# Editing a nanobody against a Clostridium head-tail connector protein

Target, the Clostridium head-tail connector protein (possibly one domain of it): MTNYFRELTLNEAKKHLRVYHDEDDELIKMYINISQSLMDGLVGTNYYYNSKDVEMSKLLQLMYVADMYENSNSFVTSDTQKNKMAINILHLLSLSKPQE

Starting nanobody, numbered sequentially rather than by an antibody scheme: QVQLQESGGGLVQPGGSLRLSCSASGSSGRILLMGWYRQALGKQRELVANIDSGGSTFYIDSVKGRFTISRDNAKNMVYLQMNSLKPEDTAVYFCNARALEPSGLVGLPNYWGQGTQVTVSS

The two are predicted to dock like this:
């Protein structure tokens, strides 16, 4: 089985956050690591072996990083399209099967 | 749900030290991030320090070298050792945690303590 895992890069996160300075780089790196642990704790790591699911996981990871960086509860506790998308991605990742 | 309880605030002279403690209780969920924020009179709450479950730390520039965050994962405690205190450190200090929600909700809800007053004054 091929492991397609990749880390979310700092540059990807900063582009998503629209952060154009370096002052928060270490903080954003911390949030990247936490969000990776969160996803793997919720859905396991079977999705590593499916390249489309790995890339889909990075979309979800960016949502977690943005939530932590902006220090806002509004994305987590509201009935928004963002919450519905995140729930659907988590469900799909939990059902991921290896790409053969 | 996670409940947070701070202690250790007080009145101290400039140059003095205080150690803040925060206990987390309630949910059996995993606490992934703990930290300290502060709010001075008339100002917005600001991050002071964070620590993740692996022990990696972050500090804002104004407290680096003077404040140390640490945690005891077995006791679900977080500490803030504050040395070389200055009048500008005067604020209410709030413990913060982000934890997995047992209900399977997306995201990491913020949990806040009630705050503990730190006053640095001669």

Every structure and binding outcome here comes from computation, not experiment.

## Step 1: G107R

The binder's G107, in CDR3, only grazes target Y64. What happens when it becomes arginine?

Prediction: G107R ranks higher and becomes the incumbent. The arginine lies against target S78 and N83, probably reaching surface that glycine cannot. Nearby, the binder's L105 backbone gains a hydrogen bond to target Y64, though binder N50 loses one to target Y31.

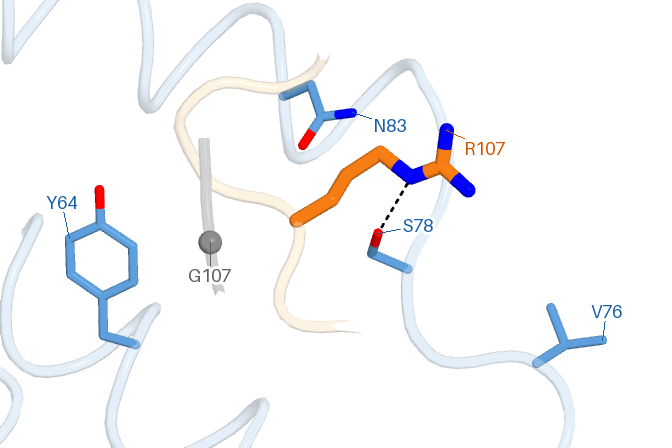
G107R near target Y64, V76, S78 and N83, with the old side chain gray, the new one orange and target residues blue. Only one of the repeated predictions is pictured each time, with dashes for its possible hydrogen bonds; the text goes by what most predictions agree on, which may be fewer bonds.

## Step 2: G104L, V106T and R107G

In CDR3, G104 brushes target I87, V106 rests on target N83 and A86, and R107 meets target S78 and N83. How does this trio of edits fare?

Prediction: The ranking is about the same, so the incumbent stays. L104 reaches target T80 and T106 adds target K82, while G107 makes only glancing contact. The gains may offset the loss of the arginine.

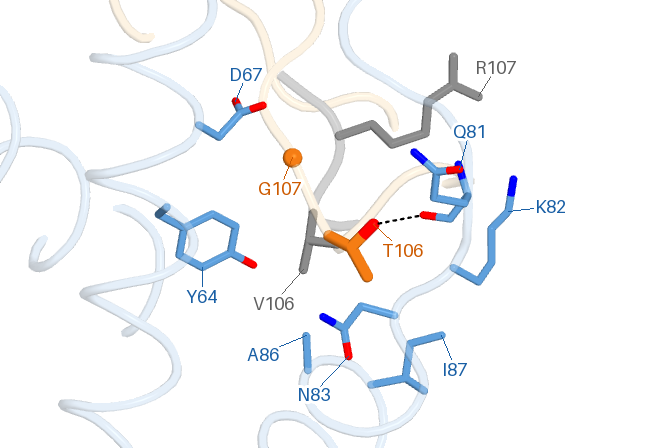
V106T and R107G near target Y64, D67, K82, N83 and A86.

## Step 3: R98N, L108I and N110Y

Elsewhere in CDR3, R98 forms a salt bridge with target D67 and hydrogen-bonds to the backbone of D67 and M68. L108 touches target Y64 and M68, and N110 bonds to the target backbone at N71 and S74. What does replacing all three do?

Prediction: The calculation disfavors the set. I108 contacts more of the target, but N98 and Y110 merely lean against it. Losing the salt bridge and their hydrogen bonds plausibly outweighs that gain.

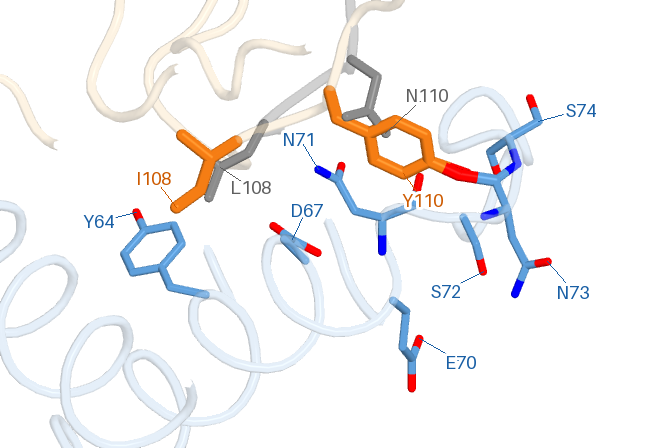
N110Y and L108I near target Y64, D67, N71, N73 and S74.

## Step 4: D52L and L108T

D52, in CDR2, sits against target M30 and I34, while L108 meets target Y64 and M68. Do leucine and threonine suit these spots?

Prediction: The pair ranks far lower, with no reliable binding pose. Threonine may be too small and polar for that greasy patch, but D52L could also be responsible.

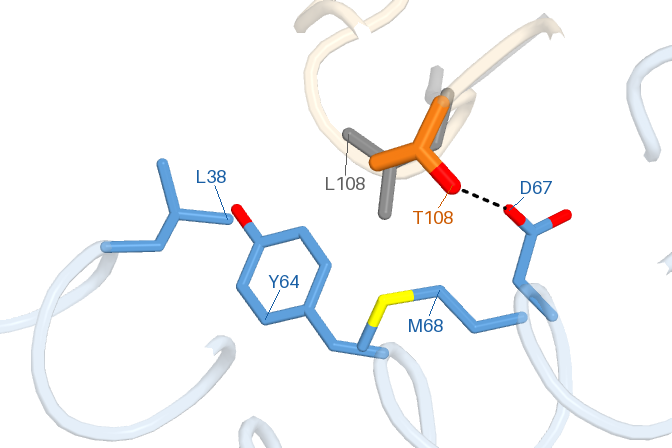
L108T near target L38, Y64, D67 and M68.

## Step 5: F58G

F58, in CDR2, covers target E26, L27 and M30. What if its side chain is removed?

Prediction: The effect is strongly negative, and the complex cannot be modelled with confidence. The ring probably supplies important packing against this helix, and glycine may also loosen the binder's own strand.

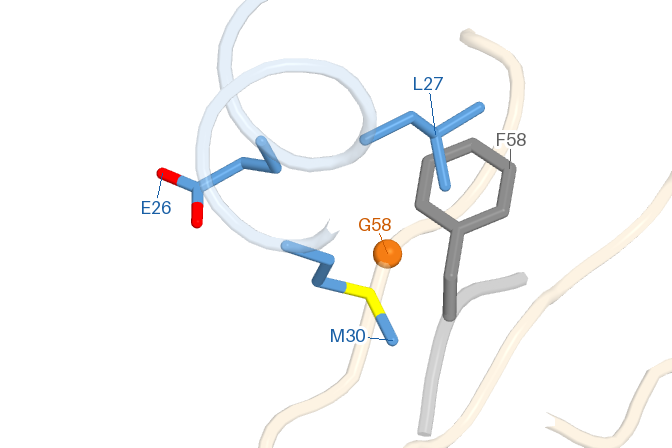
F58G near target E26, L27 and M30.

## Step 6: N96K

N96, at the base of CDR3, has no consistent contact with the target. Does a lysine there matter?

Prediction: It is expected to hurt badly, leaving the pose uncertain. Target contacts do not explain this; perhaps asparagine helps shape the loop.

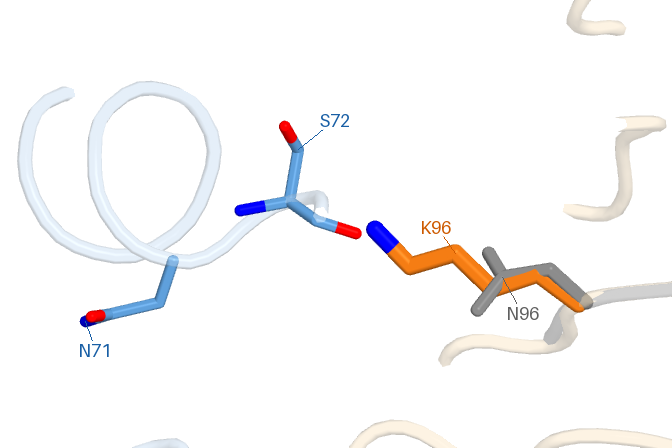
N96K laid onto the earlier pose, near target N71 and S72.

## Step 7: L32D, F58M and N110F

L32, in CDR1, touches target I34 and L38. F58 covers target E26, L27 and M30, and N110 bonds to the target's loop backbone. What comes of editing them together?

Prediction: The variant falls far below the incumbent and has no dependable pose. A charge beside hydrophobic residues, a missing ring and a side chain unable to hydrogen-bond are all possible causes.

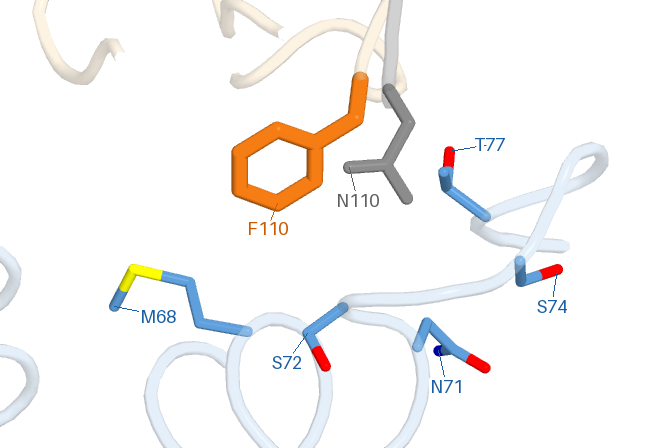
N110F laid onto the earlier pose, near target N71, S72 and S74.

## Step 8: F58D, L100V and V106Q

F58 lies on the target's E26–M30 stretch, while in CDR3 L100 meets target L42 and V106 meets target N83 and A86. How do aspartate, valine and glutamine compare?

Prediction: Together they are strongly disfavored, and placement is unreliable. Aspartate would put a negative charge near target E26, although the other edits cannot be cleared.

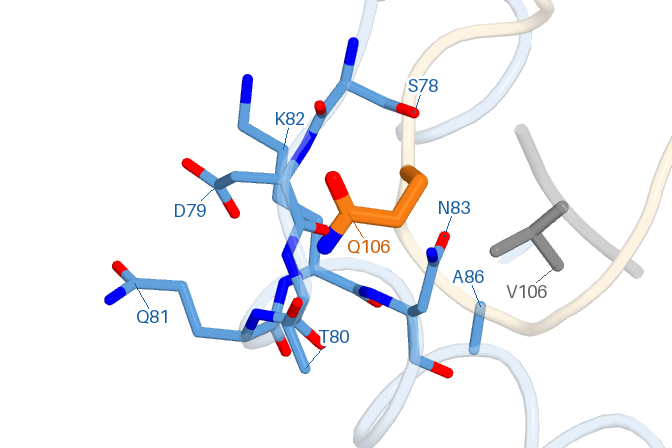
V106Q laid onto the earlier pose, near target K82, N83 and A86.

## Step 9: L33Y, R98Y and L105I

L33, in CDR1, contacts target M30, Y31 and I34. R98 pairs with target D67, and the backbone of L105 bonds to target Y64. What is the effect of two tyrosines and an isoleucine?

Prediction: It is sharply negative, with no trustworthy pose. Tyrosine cannot form R98's salt bridge, which is one plausible cause among the three edits.

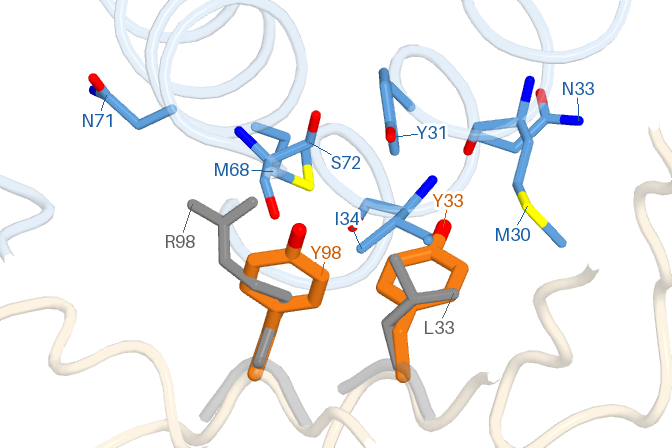
R98Y and L33Y laid onto the earlier pose, near target M30, Y31, I34 and M68.

## Step 10: N96Y

The binder's N96 makes no steady target contact. How does an uncharged aromatic residue do in its place?

Prediction: N96Y ranks much lower, and no clear pose emerges. Since lysine and tyrosine each fare poorly alone, space may be tight here, though the contacts cannot confirm it.

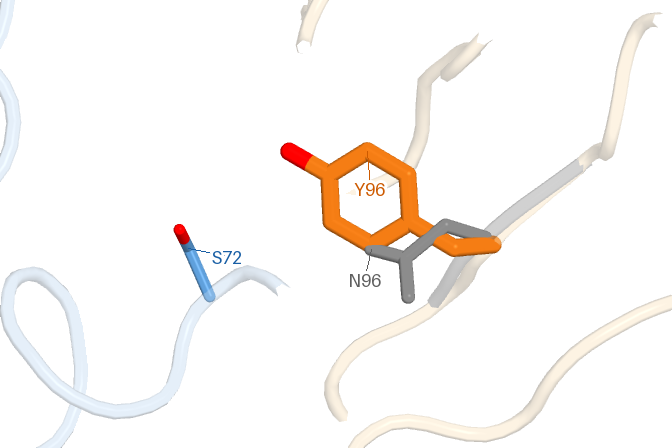
N96Y laid onto the earlier pose, near target S72.

## Step 11: L108Y and N110Q

L108 rests on target Y64 and M68, and N110 bonds to the target backbone at N71 and S74. What happens when both side chains grow?

Prediction: The calculation heavily disfavors the pair and cannot place the binder confidently. Tyrosine might crowd the helix, or glutamine's extra carbon might misalign the hydrogen bonds.

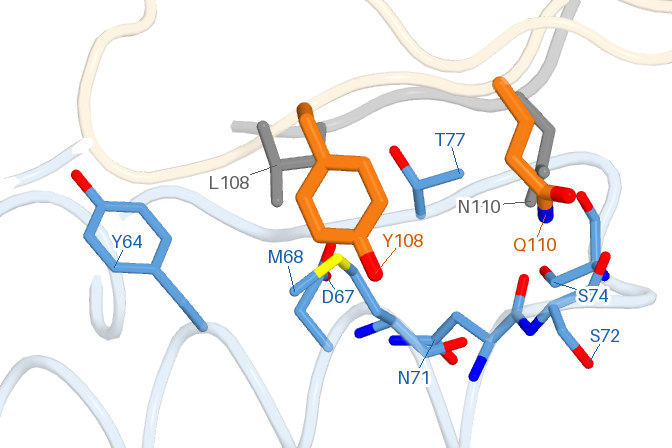
L108Y and N110Q laid onto the earlier pose, near target Y64, M68, N71 and S74.

## Step 12: L32V, F58Y and G104L

L32 touches target I34 and L38, F58 covers target E26, L27 and M30, and G104 skims target I87. Where does this combination rank?

Prediction: It ranks higher, and all three edits join G107R in the incumbent. V32 keeps target I34, Y58 keeps target E26 and L27, and L104 lightly touches target T77, S78 and N83. These contacts do not explain the gain, but tyrosine preserves the ring that the earlier replacements at 58 lacked.

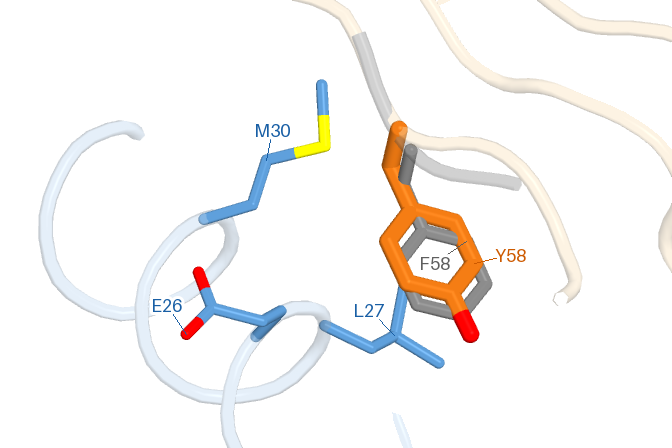
F58Y near target E26, L27 and M30.

## Step 13: R107N and L108K

In this incumbent, R107 forms a salt bridge with target D67. L108 contacts target L38, Y64 and M68, and its backbone bonds to D67. Can the positive charge move along by one position?

Prediction: The move is expected to hurt greatly, and the pose becomes doubtful. Step 2 tolerated losing R107 in another context, so lysine on a hydrophobic patch may be the larger problem.

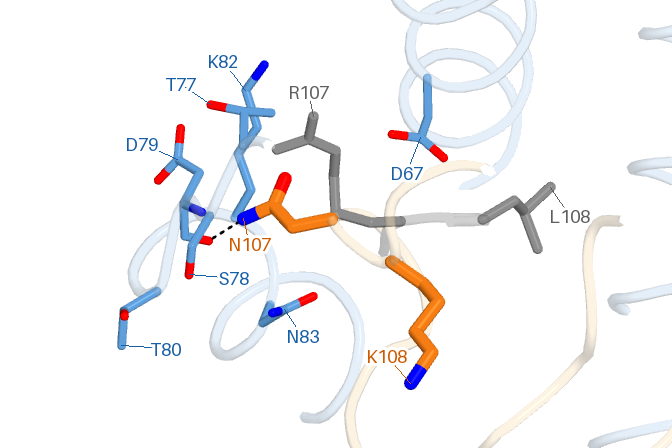
R107N and L108K laid onto the earlier pose, near target D67, S78 and N83.

## Step 14: L33F and L105Q

L33 sits against target M30 and I34. L105 touches target I87 and L90, with a backbone hydrogen bond to target Y64. What do phenylalanine and glutamine bring?

Prediction: The effect is positive, and both edits are carried into a new incumbent. F33 spans target Y31, I34 and M68, while Q105 keeps leucine's contacts. The ring may bridge the two target helices well enough to offset small packing losses at binder V32, D52 and R98, but neither edit is tested alone.

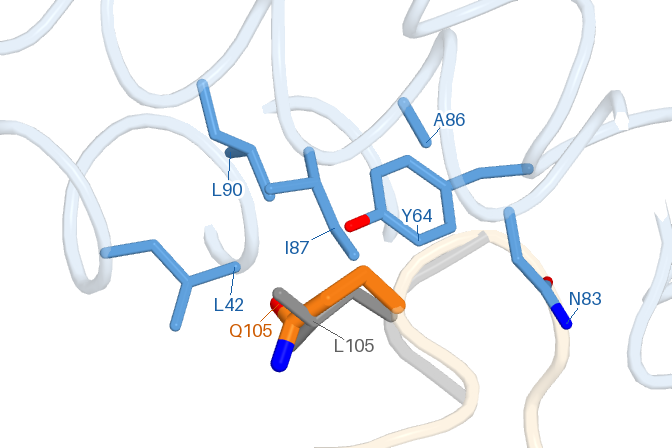
L105Q near target Y64, I87 and L90.

## Step 15: L100G and L108M

Both binder leucines now touch target L38, and L108 also meets target M68 and D67. What if one becomes glycine and the other methionine?

Prediction: The variant ranks lower. M108 retains M68 and the backbone bond to D67, but neither new residue holds on to L38, and binder Q105 loses its bond to target Y64. Uncovering hydrophobic L38 is a likely cost.

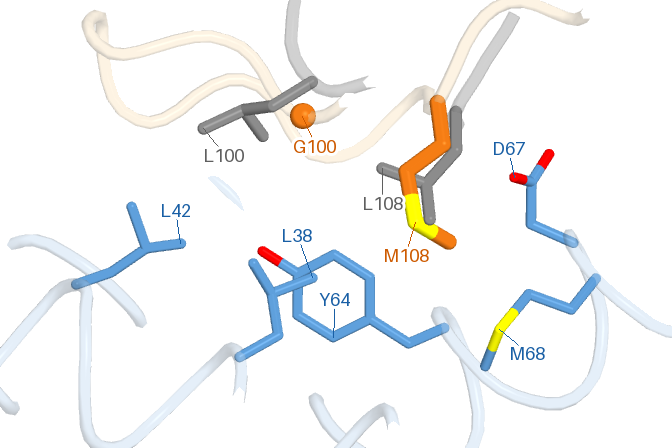
L108M and L100G near target L38, L42, D67 and M68.

## Step 16: L104I and L108P

L104 leans on target D79, while L108 contacts target L38 and M68 and bonds to D67 through its backbone. How do isoleucine and proline fit?

Prediction: They are strongly disfavored, with no convincing pose. Proline lacks a backbone NH and restricts loop shape, so it could disrupt the bond to D67; isoleucine's share is unknown.

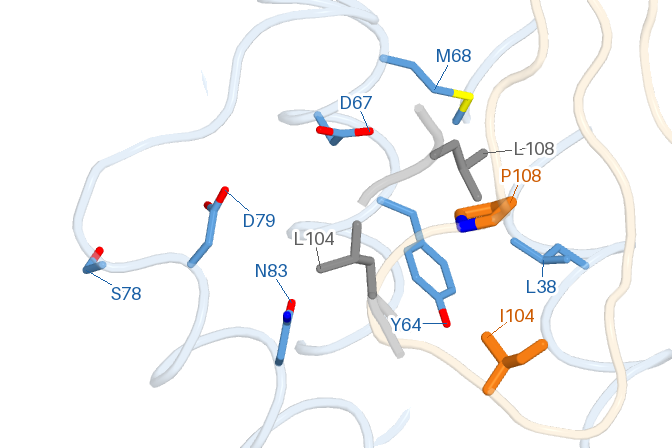
L108P and L104I laid onto the earlier pose, near target L38, D67, M68 and D79.

## Step 17: R98Y

R98 holds target D67 by a salt bridge and bonds to the backbone of D67 and M68. What does tyrosine do here on its own?

Prediction: R98Y ranks far lower, and the pose shifts. Y98 touches target L38 and M68 and hydrogen-bonds to D67, but the salt bridge disappears, as do the bonds from binder R45 to target N73. Arginine's charge and reach probably help set the binder's orientation, consistent with steps 3 and 9.

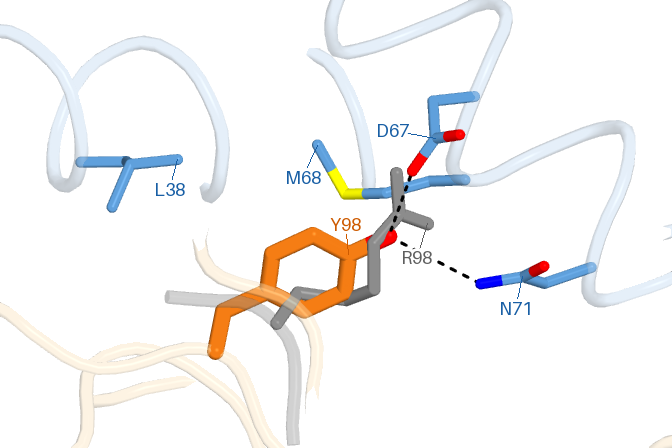
R98Y near target L38, D67, M68 and N71, with the old binder laid onto the new pose.

## Step 18: P109F

P109, in CDR3, rests against target T77. Does phenylalanine change the picture?

Prediction: The effect is roughly neutral, and the incumbent keeps its proline. F109 finds no steady contact, and binder Y37 and R98 each lose a bond to the target backbone. The contacts leave the unchanged ranking unexplained.

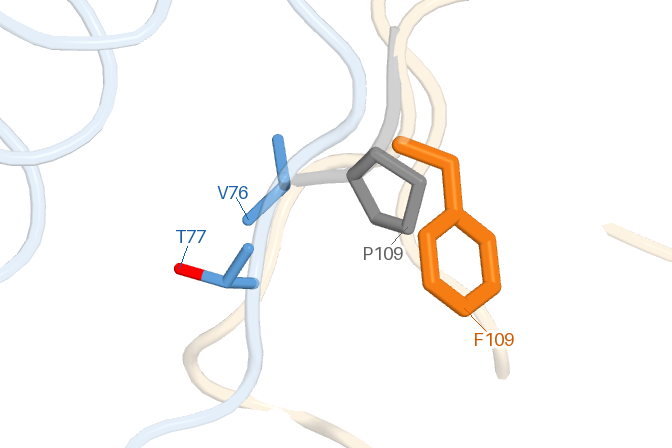
P109F near target V76 and T77.

## Step 19: L104F and N110G

L104 contacts target D79, and N110 bonds to the target backbone at N71 and S74. What follows from enlarging one and stripping the other?

Prediction: The pair is expected to hurt severely, and the binder's position is unresolved. Glycine removes N110's hydrogen-bonding side chain, though the bulk of F104 may also contribute.

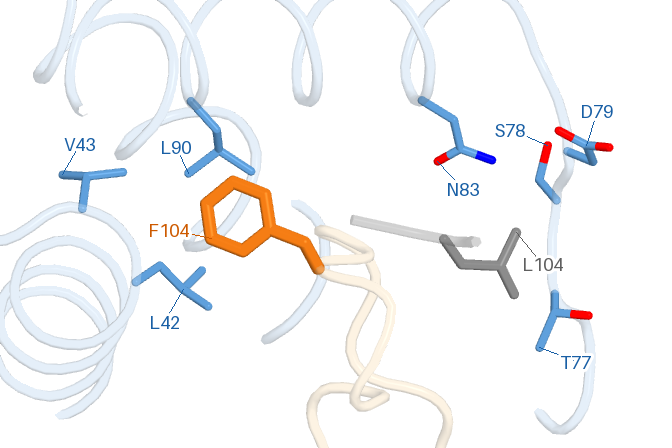
L104F laid onto the earlier pose, near target T77, S78, D79 and N83.

## The final design

The best design is the incumbent from step 14, carrying L32V, L33F, F58Y, G104L, L105Q and G107R. It ranks far above the start, and its predicted interface is confident.

Final sequence: QVQLQESGGGLVQPGGSLRLSCSASGSSGRIVFMGWYRQALGKQRELVANIDSGGSTYYIDSVKGRFTISRDNAKNMVYLQMNSLKPEDTAVYFCNARALEPSLQVRLPNYWGQGTQVTVSS

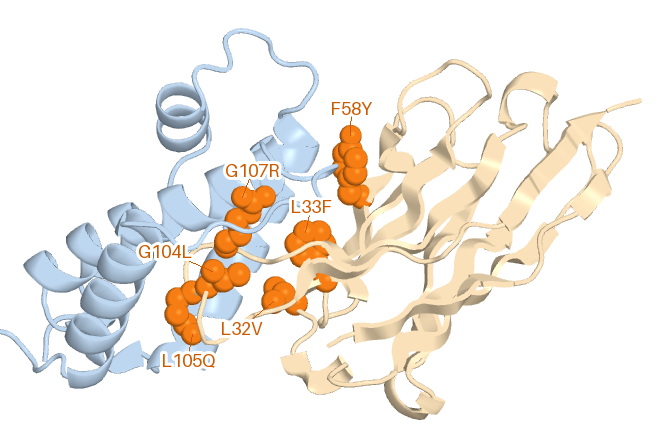
The whole final complex, with the target pale blue, the binder pale orange and side chains that differ from the start as orange spheres.

## What this target wants from a binder

The predictions favor positive charge beside target D67. Binder R98 has the clearest support, since replacing it alone is very costly. R107 also pairs with D67 in the final model and helps when introduced, but appears more replaceable.

On the target's helices, the predictions favor hydrophobic cover: an aromatic ring at binder position 58 over target E26 and L27, and leucines at 100 and 108 around target L38 and M68. Phenylalanine at 33, against target Y31, I34 and M68, belongs to a favored pair. Every variant that changes L108 ranks lower, though each carries other edits.

The target's N71–S74 loop offers hydrogen bonds, met by binder Y37, R45 and N110. The calculations favor keeping asparagine at 110, again on evidence from combined edits.

They argue against removing the ring at 58, giving up the charge at 98, or putting polar residues or proline at 108. They also disfavor lysine and tyrosine at 96, a reminder that a position can matter without steadily touching the target.